# Exploring substitutions in a minibinder against a STAS domain protein

The target is a STAS domain-containing protein from Chromatiaceae.

Target sequence: MTMQHTQLLQESNSIRAILREDLTASTVPSLQSQLKDALKQDVRDITFDFQQARSIDSTGIGLLLAAKNSLAAQQGHLRLINVPNGMFSLFKSMRLIDSLNVEAQGNTPDVQGNDTESELEQAFEQAQAA

Starting binder sequence: SALREVRRAAKKALDRIENGEGDPQQALVDYLEAAARLINSEEVRELANELAAEIHAKLEQKGVDVPWELVDRIEEVFHN

Co-folded model of the target and the binder:
Amino acid sequence: MTMQHTQLLQESNSIRAILREDLTASTVPSLQSQLKDALKQDVRDITFDFQQARSIDSTGIGLLLAAKNSLAAQQGHLRLINVPNGMFSLFKSMRLIDSLNVEAQGNTPDVQGNDTESELEQAFEQAQAA
Amino acid sequence: SALREVRRAAKKALDRIENGEGDPQQALVDYLEAAARLINSEEVRELANELAAEIHAKLEQKGVDVPWELVDRIEEVFHN
């Protein structure tokens, strides 16, 4: 028996999914089954806790987006918390921070909507002109 | 090379979604089928996986729902 599986803690109509390993093609099928069952039971909100997660791939991202859309159909919400800096940068580069309500681990996330990517555009233009 | 062909397939899918050409979910499906044929190394698999995520993100930007069936398809291509 392993203790490495994602743990779903339900409180009323909310679930906290504590991720304990990679969120990738090899781990997603088990989690997907659990989430689909939970969504059938009037769950309105899911929070994915990434503190112990190490990596994510397209299958993991697909899982998160499909879960978000299922929750939205029930007027519910998805959020990601404790997202490690490297993974936060990945979500930011794909412009998924706002869509998945991503909160960085231990830092104040940039939630202004006009983030450093706009400032980076200015830097790029300046570097290119030089 | 397989890297260049994967990028070409991903660009085709992204353009179809951006331009509203046909069923946007089918654009991802068509990409995944192409990627499955093109993957011949871990390097190509990693790039194809990264590009699949970008295509999925583009669908999200366009407000296109992604059914669990598509998640199954992504898993099938990249499971290993």

All structures and binding outcomes described here are computed predictions, not measurements.

## 1. D65->E

Introduced into this binder, D65->E is predicted to be a neutral change for binding. The loop aspartate rests against target N69, and glutamate does the same, its extra length reaching no new partner. The starting design remains the incumbent, the best design so far.

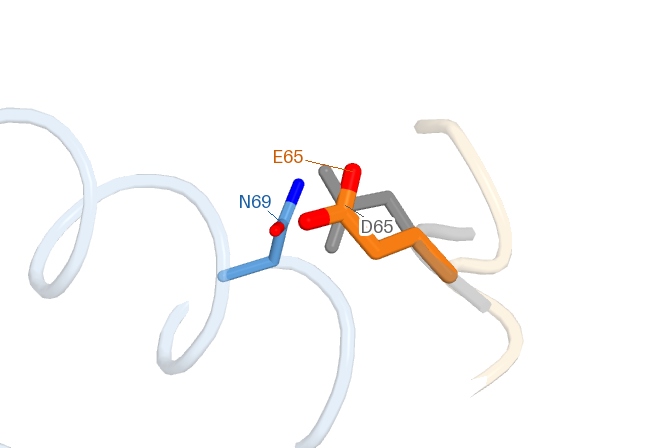
D65->E beside target N69, with the old side chain in gray, the new one in orange and the target residue in blue. Throughout, dashed lines are the polar contacts of just the one model drawn; a bond that most other predictions lack is treated as absent in the text.

## 2. E60->D

For binding to the target, E60->D is predicted to be beneficial. On binder helix 3, either acid forms a salt bridge with target K68, hydrogen bonds to target S99 and lies against target L65 and L96. Aspartate gives up only the packing against S99. The shorter, less flexible side chain may hold the same polar partners at a lower entropic cost. This candidate becomes the incumbent.

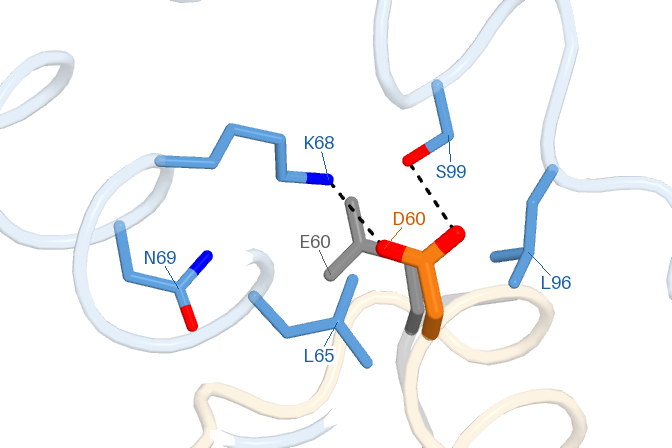
E60->D among target L65, K68, N69, L96 and S99.

## 3. E75->T

With E75->T, the modelled binder appears to bind the target just as tightly. On binder helix 4, glutamate touches target A25, P29 and T59. Threonine keeps A25 and P29, suggesting that neither the charge nor the reach to T59 is essential. The incumbent stands.

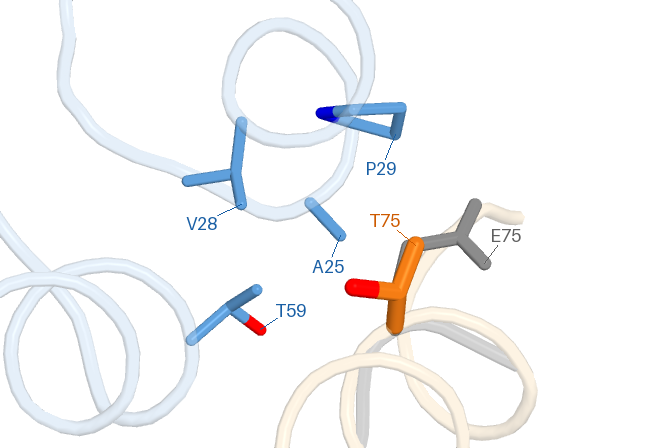
E75->T with target A25, V28, P29 and T59.

## 4. F78->Y

Introduced into this binder, F78->Y is a large setback for predicted binding. The helix 4 phenylalanine only grazes target A25, S58 and T59, whereas tyrosine settles against A25.

Binder H56 and V71 gain contacts with target I61 and Q32, respectively. However, binder N49 loses its hydrogen bond to target D57, binder I74 leaves target S58, and binder E75 leaves target A25. Accommodating the added hydroxyl may shift the wider interface. F78 stays.

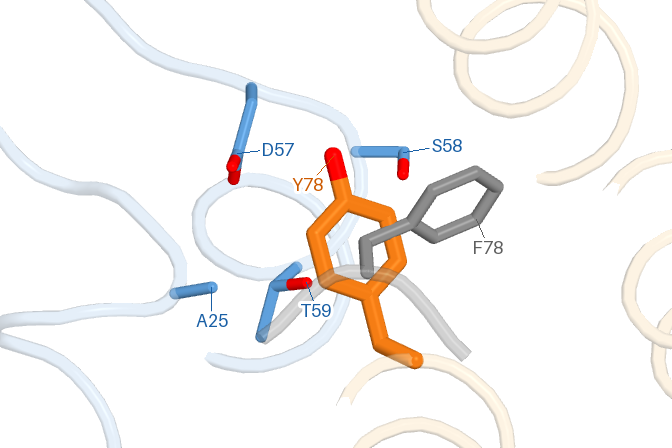
F78->Y near target A25, D57, S58 and T59.

## 5. D65->L

For binding to the target, D65->L is computed to be neutral. Leucine leans on target N69 just as aspartate does, so this loop contact does not seem to depend on charge. The incumbent is unchanged.

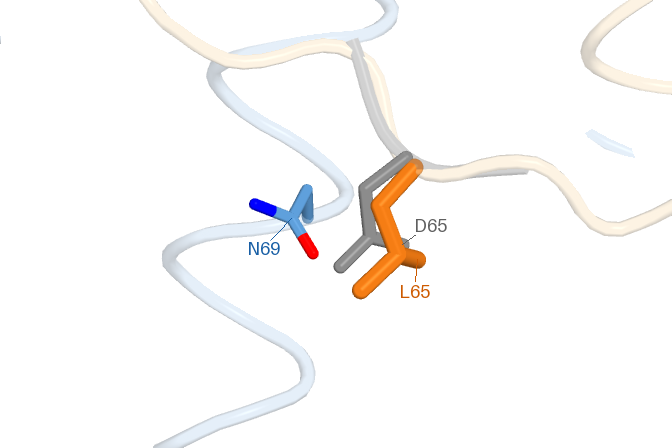
D65->L next to target N69.

## 6. E75->D

With E75->D, the binder is predicted to bind the target less tightly. Aspartate keeps target P29 but loses target A25 and T59. It preserves the charge, yet fares worse than threonine, perhaps because a short acid offers little nonpolar surface to this largely nonpolar patch. E75 is retained.

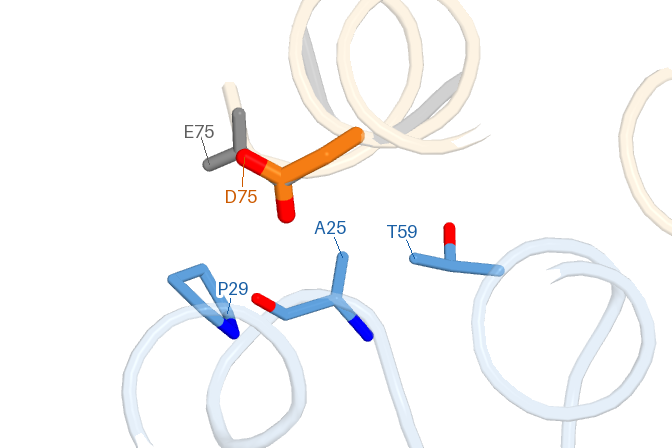
E75->D with target A25, P29 and T59.

## 7. E75->I

Introduced into this binder, E75->I is expected to leave binding about the same. Isoleucine keeps target P29 and trades target A25 and T59 for V28. This supports the idea that nonpolar contact matters here, whether from a branched side chain or from glutamate's methylene groups. The incumbent holds.

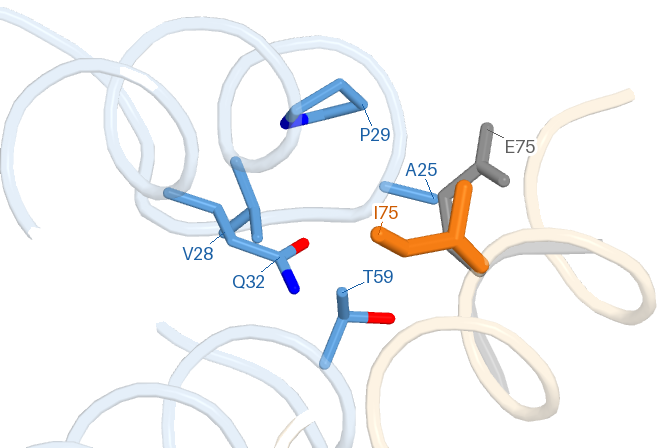
E75->I among target A25, V28, P29, Q32 and T59.

## 8. N49->Y

For binding to the target, N49->Y is predicted to be severely detrimental. The helix 3 asparagine sits against target D57 and hydrogen bonds to target D57 and S58, including the S58 backbone. The tyrosine candidate cannot be placed reliably on the target, so its contacts are unknown. A bulky ring plausibly does not fit this polar site. N49 stays.

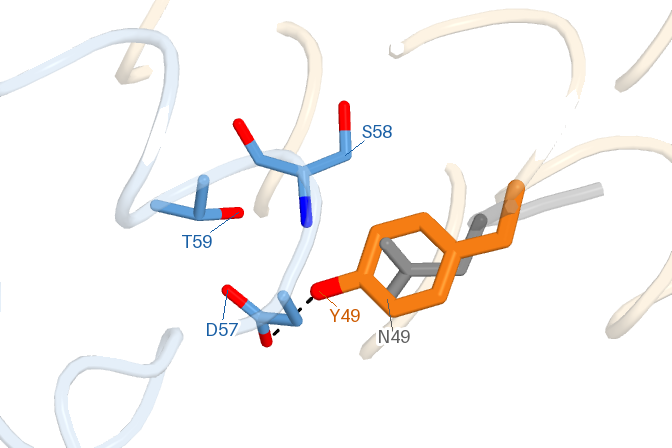
N49->Y with target D57, S58 and T59.

## 9. A52->H

With A52->H, the modelled binder appears to bind the target far less tightly. The helix 3 alanine scarcely reaches target S58, while histidine presses against it and forms a hydrogen bond. Binder H56, V71 and E75 also pick up target I61, Q32 and V28, respectively.

In exchange, binder N49 loses its hydrogen bond to target D57, binder A53 leaves target S58, and binder V71 leaves target G62. The ring may wedge the helices out of position, at a cost the new contacts cannot repay. The candidate is dropped.

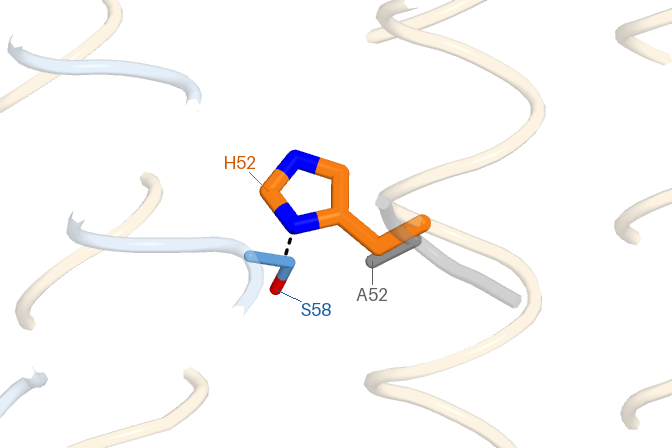
A52->H beside target S58.

## 10. D65->N

Introduced into this binder, D65->N is a neutral change for predicted binding. The amide meets target N69 as the acid does, again suggesting a tolerant loop position. The incumbent keeps D65.

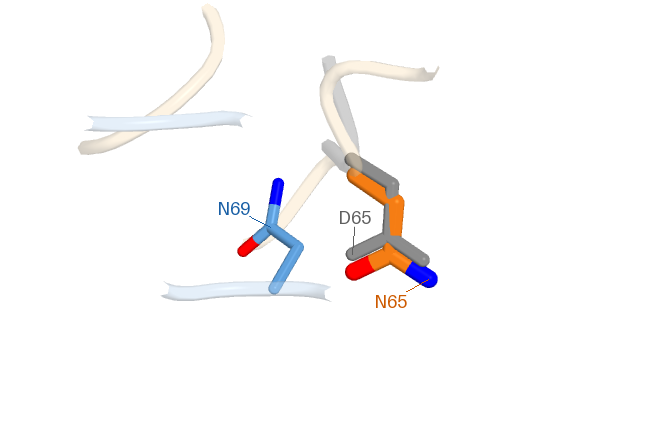
D65->N next to target N69.

## 11. I74->T

For binding to the target, I74->T is computed to be beneficial. Both side chains reach from binder helix 4 to target S58 and T59, and elsewhere binder H56 loses touch with target L65. These contacts do not explain the gain. A smaller, more polar residue may better suit the target's hydroxyl-bearing side chains, although no new hydrogen bond appears. The candidate, carrying D60 and T74, becomes the incumbent.

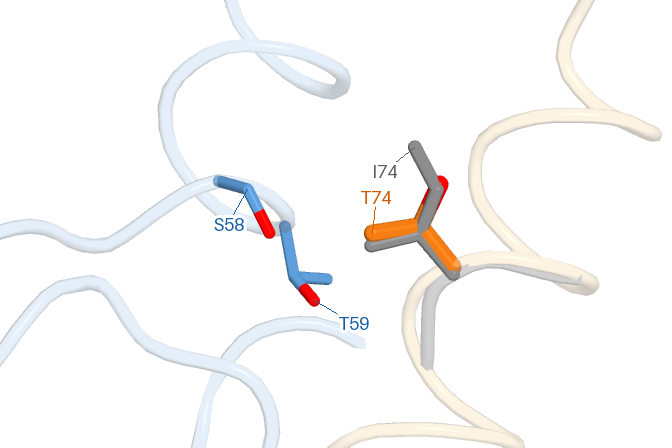
I74->T with target S58 and T59.

## 12. A53->F

With A53->F, the binder is expected to bind the target about as tightly. On helix 3, alanine touches target S58. Phenylalanine keeps this and adds target I56, D57, I61, L90, F91, M94 and L96, a mostly hydrophobic group suited to an aromatic ring.

Binder E54 also gains target M94, and binder H56 moves from target G62 to I61, but the backbone of binder V66 loses its hydrogen bond to target N69. Gains and losses may cancel, so more contact need not mean a better design. A53 stays.

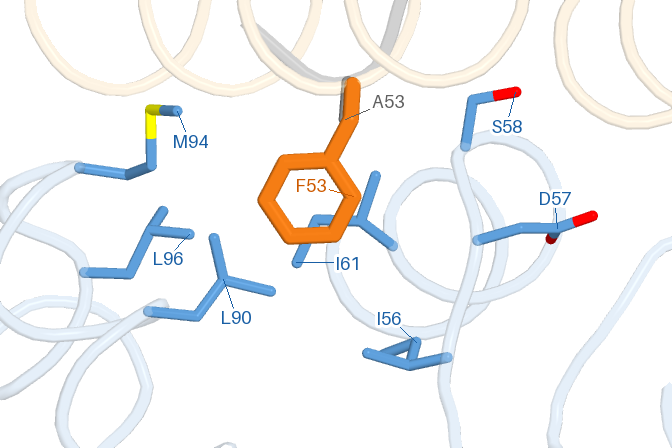
A53->F among target I56, D57, S58, I61, L90, M94 and L96.

## 13. Q61->A

Introduced into this binder, Q61->A is predicted to make little difference to binding. The helix 3 glutamine hydrogen bonds to the backbone of target M94 and lies along target R95, while alanine makes no lasting contact. Those interactions may only just repay the cost of ordering and desolvating glutamine. The incumbent stands.

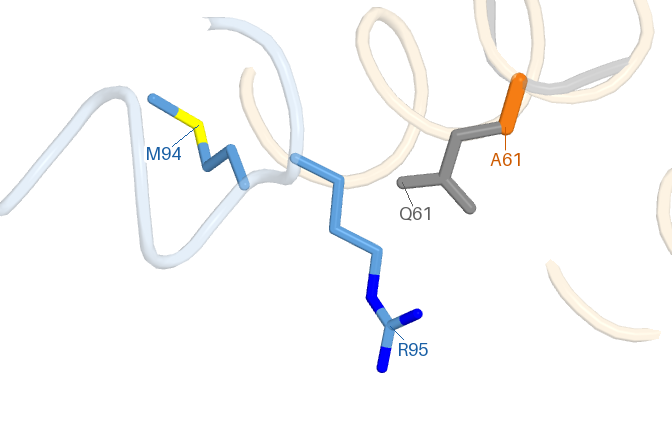
Q61->A near target M94 and R95.

## 14. N49->Q

For binding to the target, N49->Q is modelled as neutral. Glutamine touches target D57 and S58 and keeps the hydrogen bond to the S58 backbone, but loses asparagine's other hydrogen bonds. Binder D65 meanwhile gains a hydrogen bond to target N69. The site seems to accept a longer amide, and the D57 bond appears dispensable here, so its loss alone may not explain candidates 4 and 9. N49 is retained.

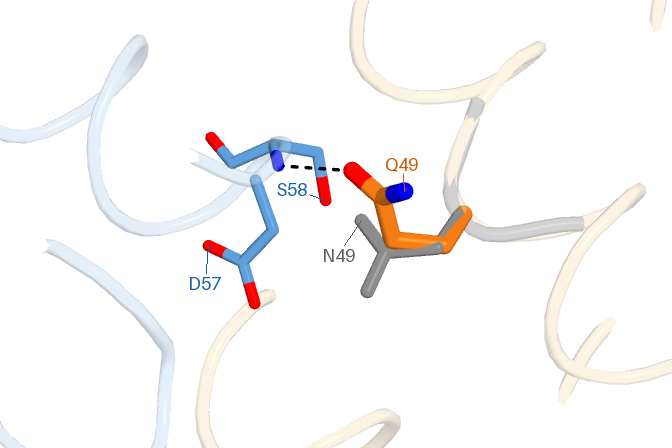
N49->Q with target D57 and S58.

## 15. D65->E

With D65->E, now alongside D60 and T74, the modelled binder appears to bind the target just as tightly. Either acid rests on target N69. Binder A53 gains target M94, while binder V66 loses its backbone hydrogen bond to N69, with no evident net effect. The incumbent is unchanged.

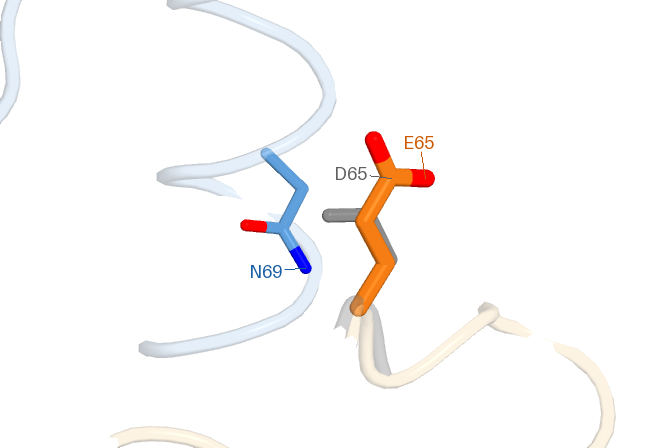
D65->E beside target N69.

## 16. E54->Q

Introduced into this binder, E54->Q is a neutral change for computed binding. The helix 3 glutamate only brushes target M94, and glutamine has no persistent target contact, so there is probably little to lose. The substitution is not carried forward.

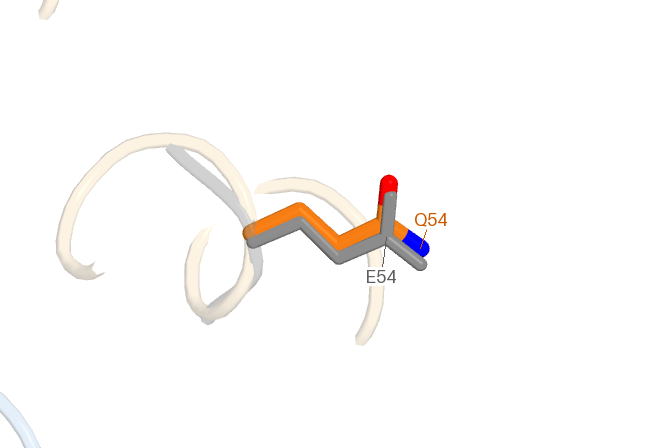
E54->Q, with no target residue close enough to be drawn.

## The final design

The best design overall is candidate 11, which combines E60->D and I74->T. It is predicted to bind far better than the starting design, and its interface is modelled with confidence.

Final binder sequence: SALREVRRAAKKALDRIENGEGDPQQALVDYLEAAARLINSEEVRELANELAAEIHAKLDQKGVDVPWELVDRTEEVFHN

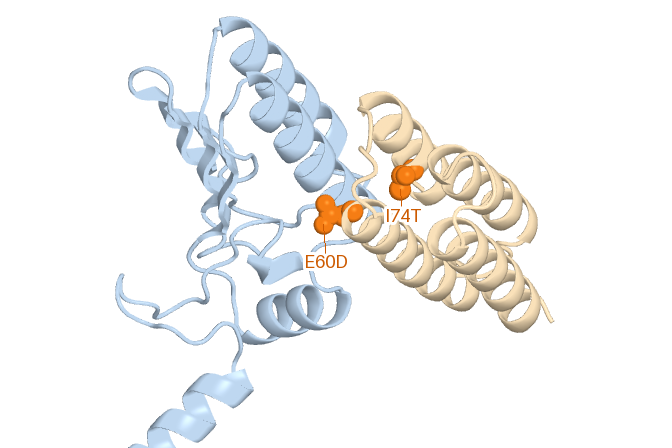
The whole final complex, with the target in pale blue, the binder in pale orange and the substituted side chains D60 and T74 as orange spheres.

## What this target wants from a binder

The predictions favor an interface carried by binder helices 3 and 4. The gains come from smaller side chains at existing contacts: a short acid at binder position 60, facing target K68 and S99, and threonine at position 74, facing target S58 and T59.

Around target D57 and S58, they favor an amide at binder position 49, alanine at 52 and phenylalanine at 78. Binder position 75 accepts glutamate, threonine or isoleucine against target P29, and positions 53, 54, 61 and 65 tolerate the substitutions tried.

Other contacts are untested by substitution. Binder W68 spreads its ring across target Q32, K36, L63, A66 and A67 and hydrogen bonds to target S70. Binder H56, A57, V66 and V71 add packing, and binder D72 hydrogen bonds to target Q32.

The predictions argue against aspartate at binder position 75 and, most strongly, against tyrosine at 49 or 78 and histidine at 52, where extra bulk seems to disturb the fit.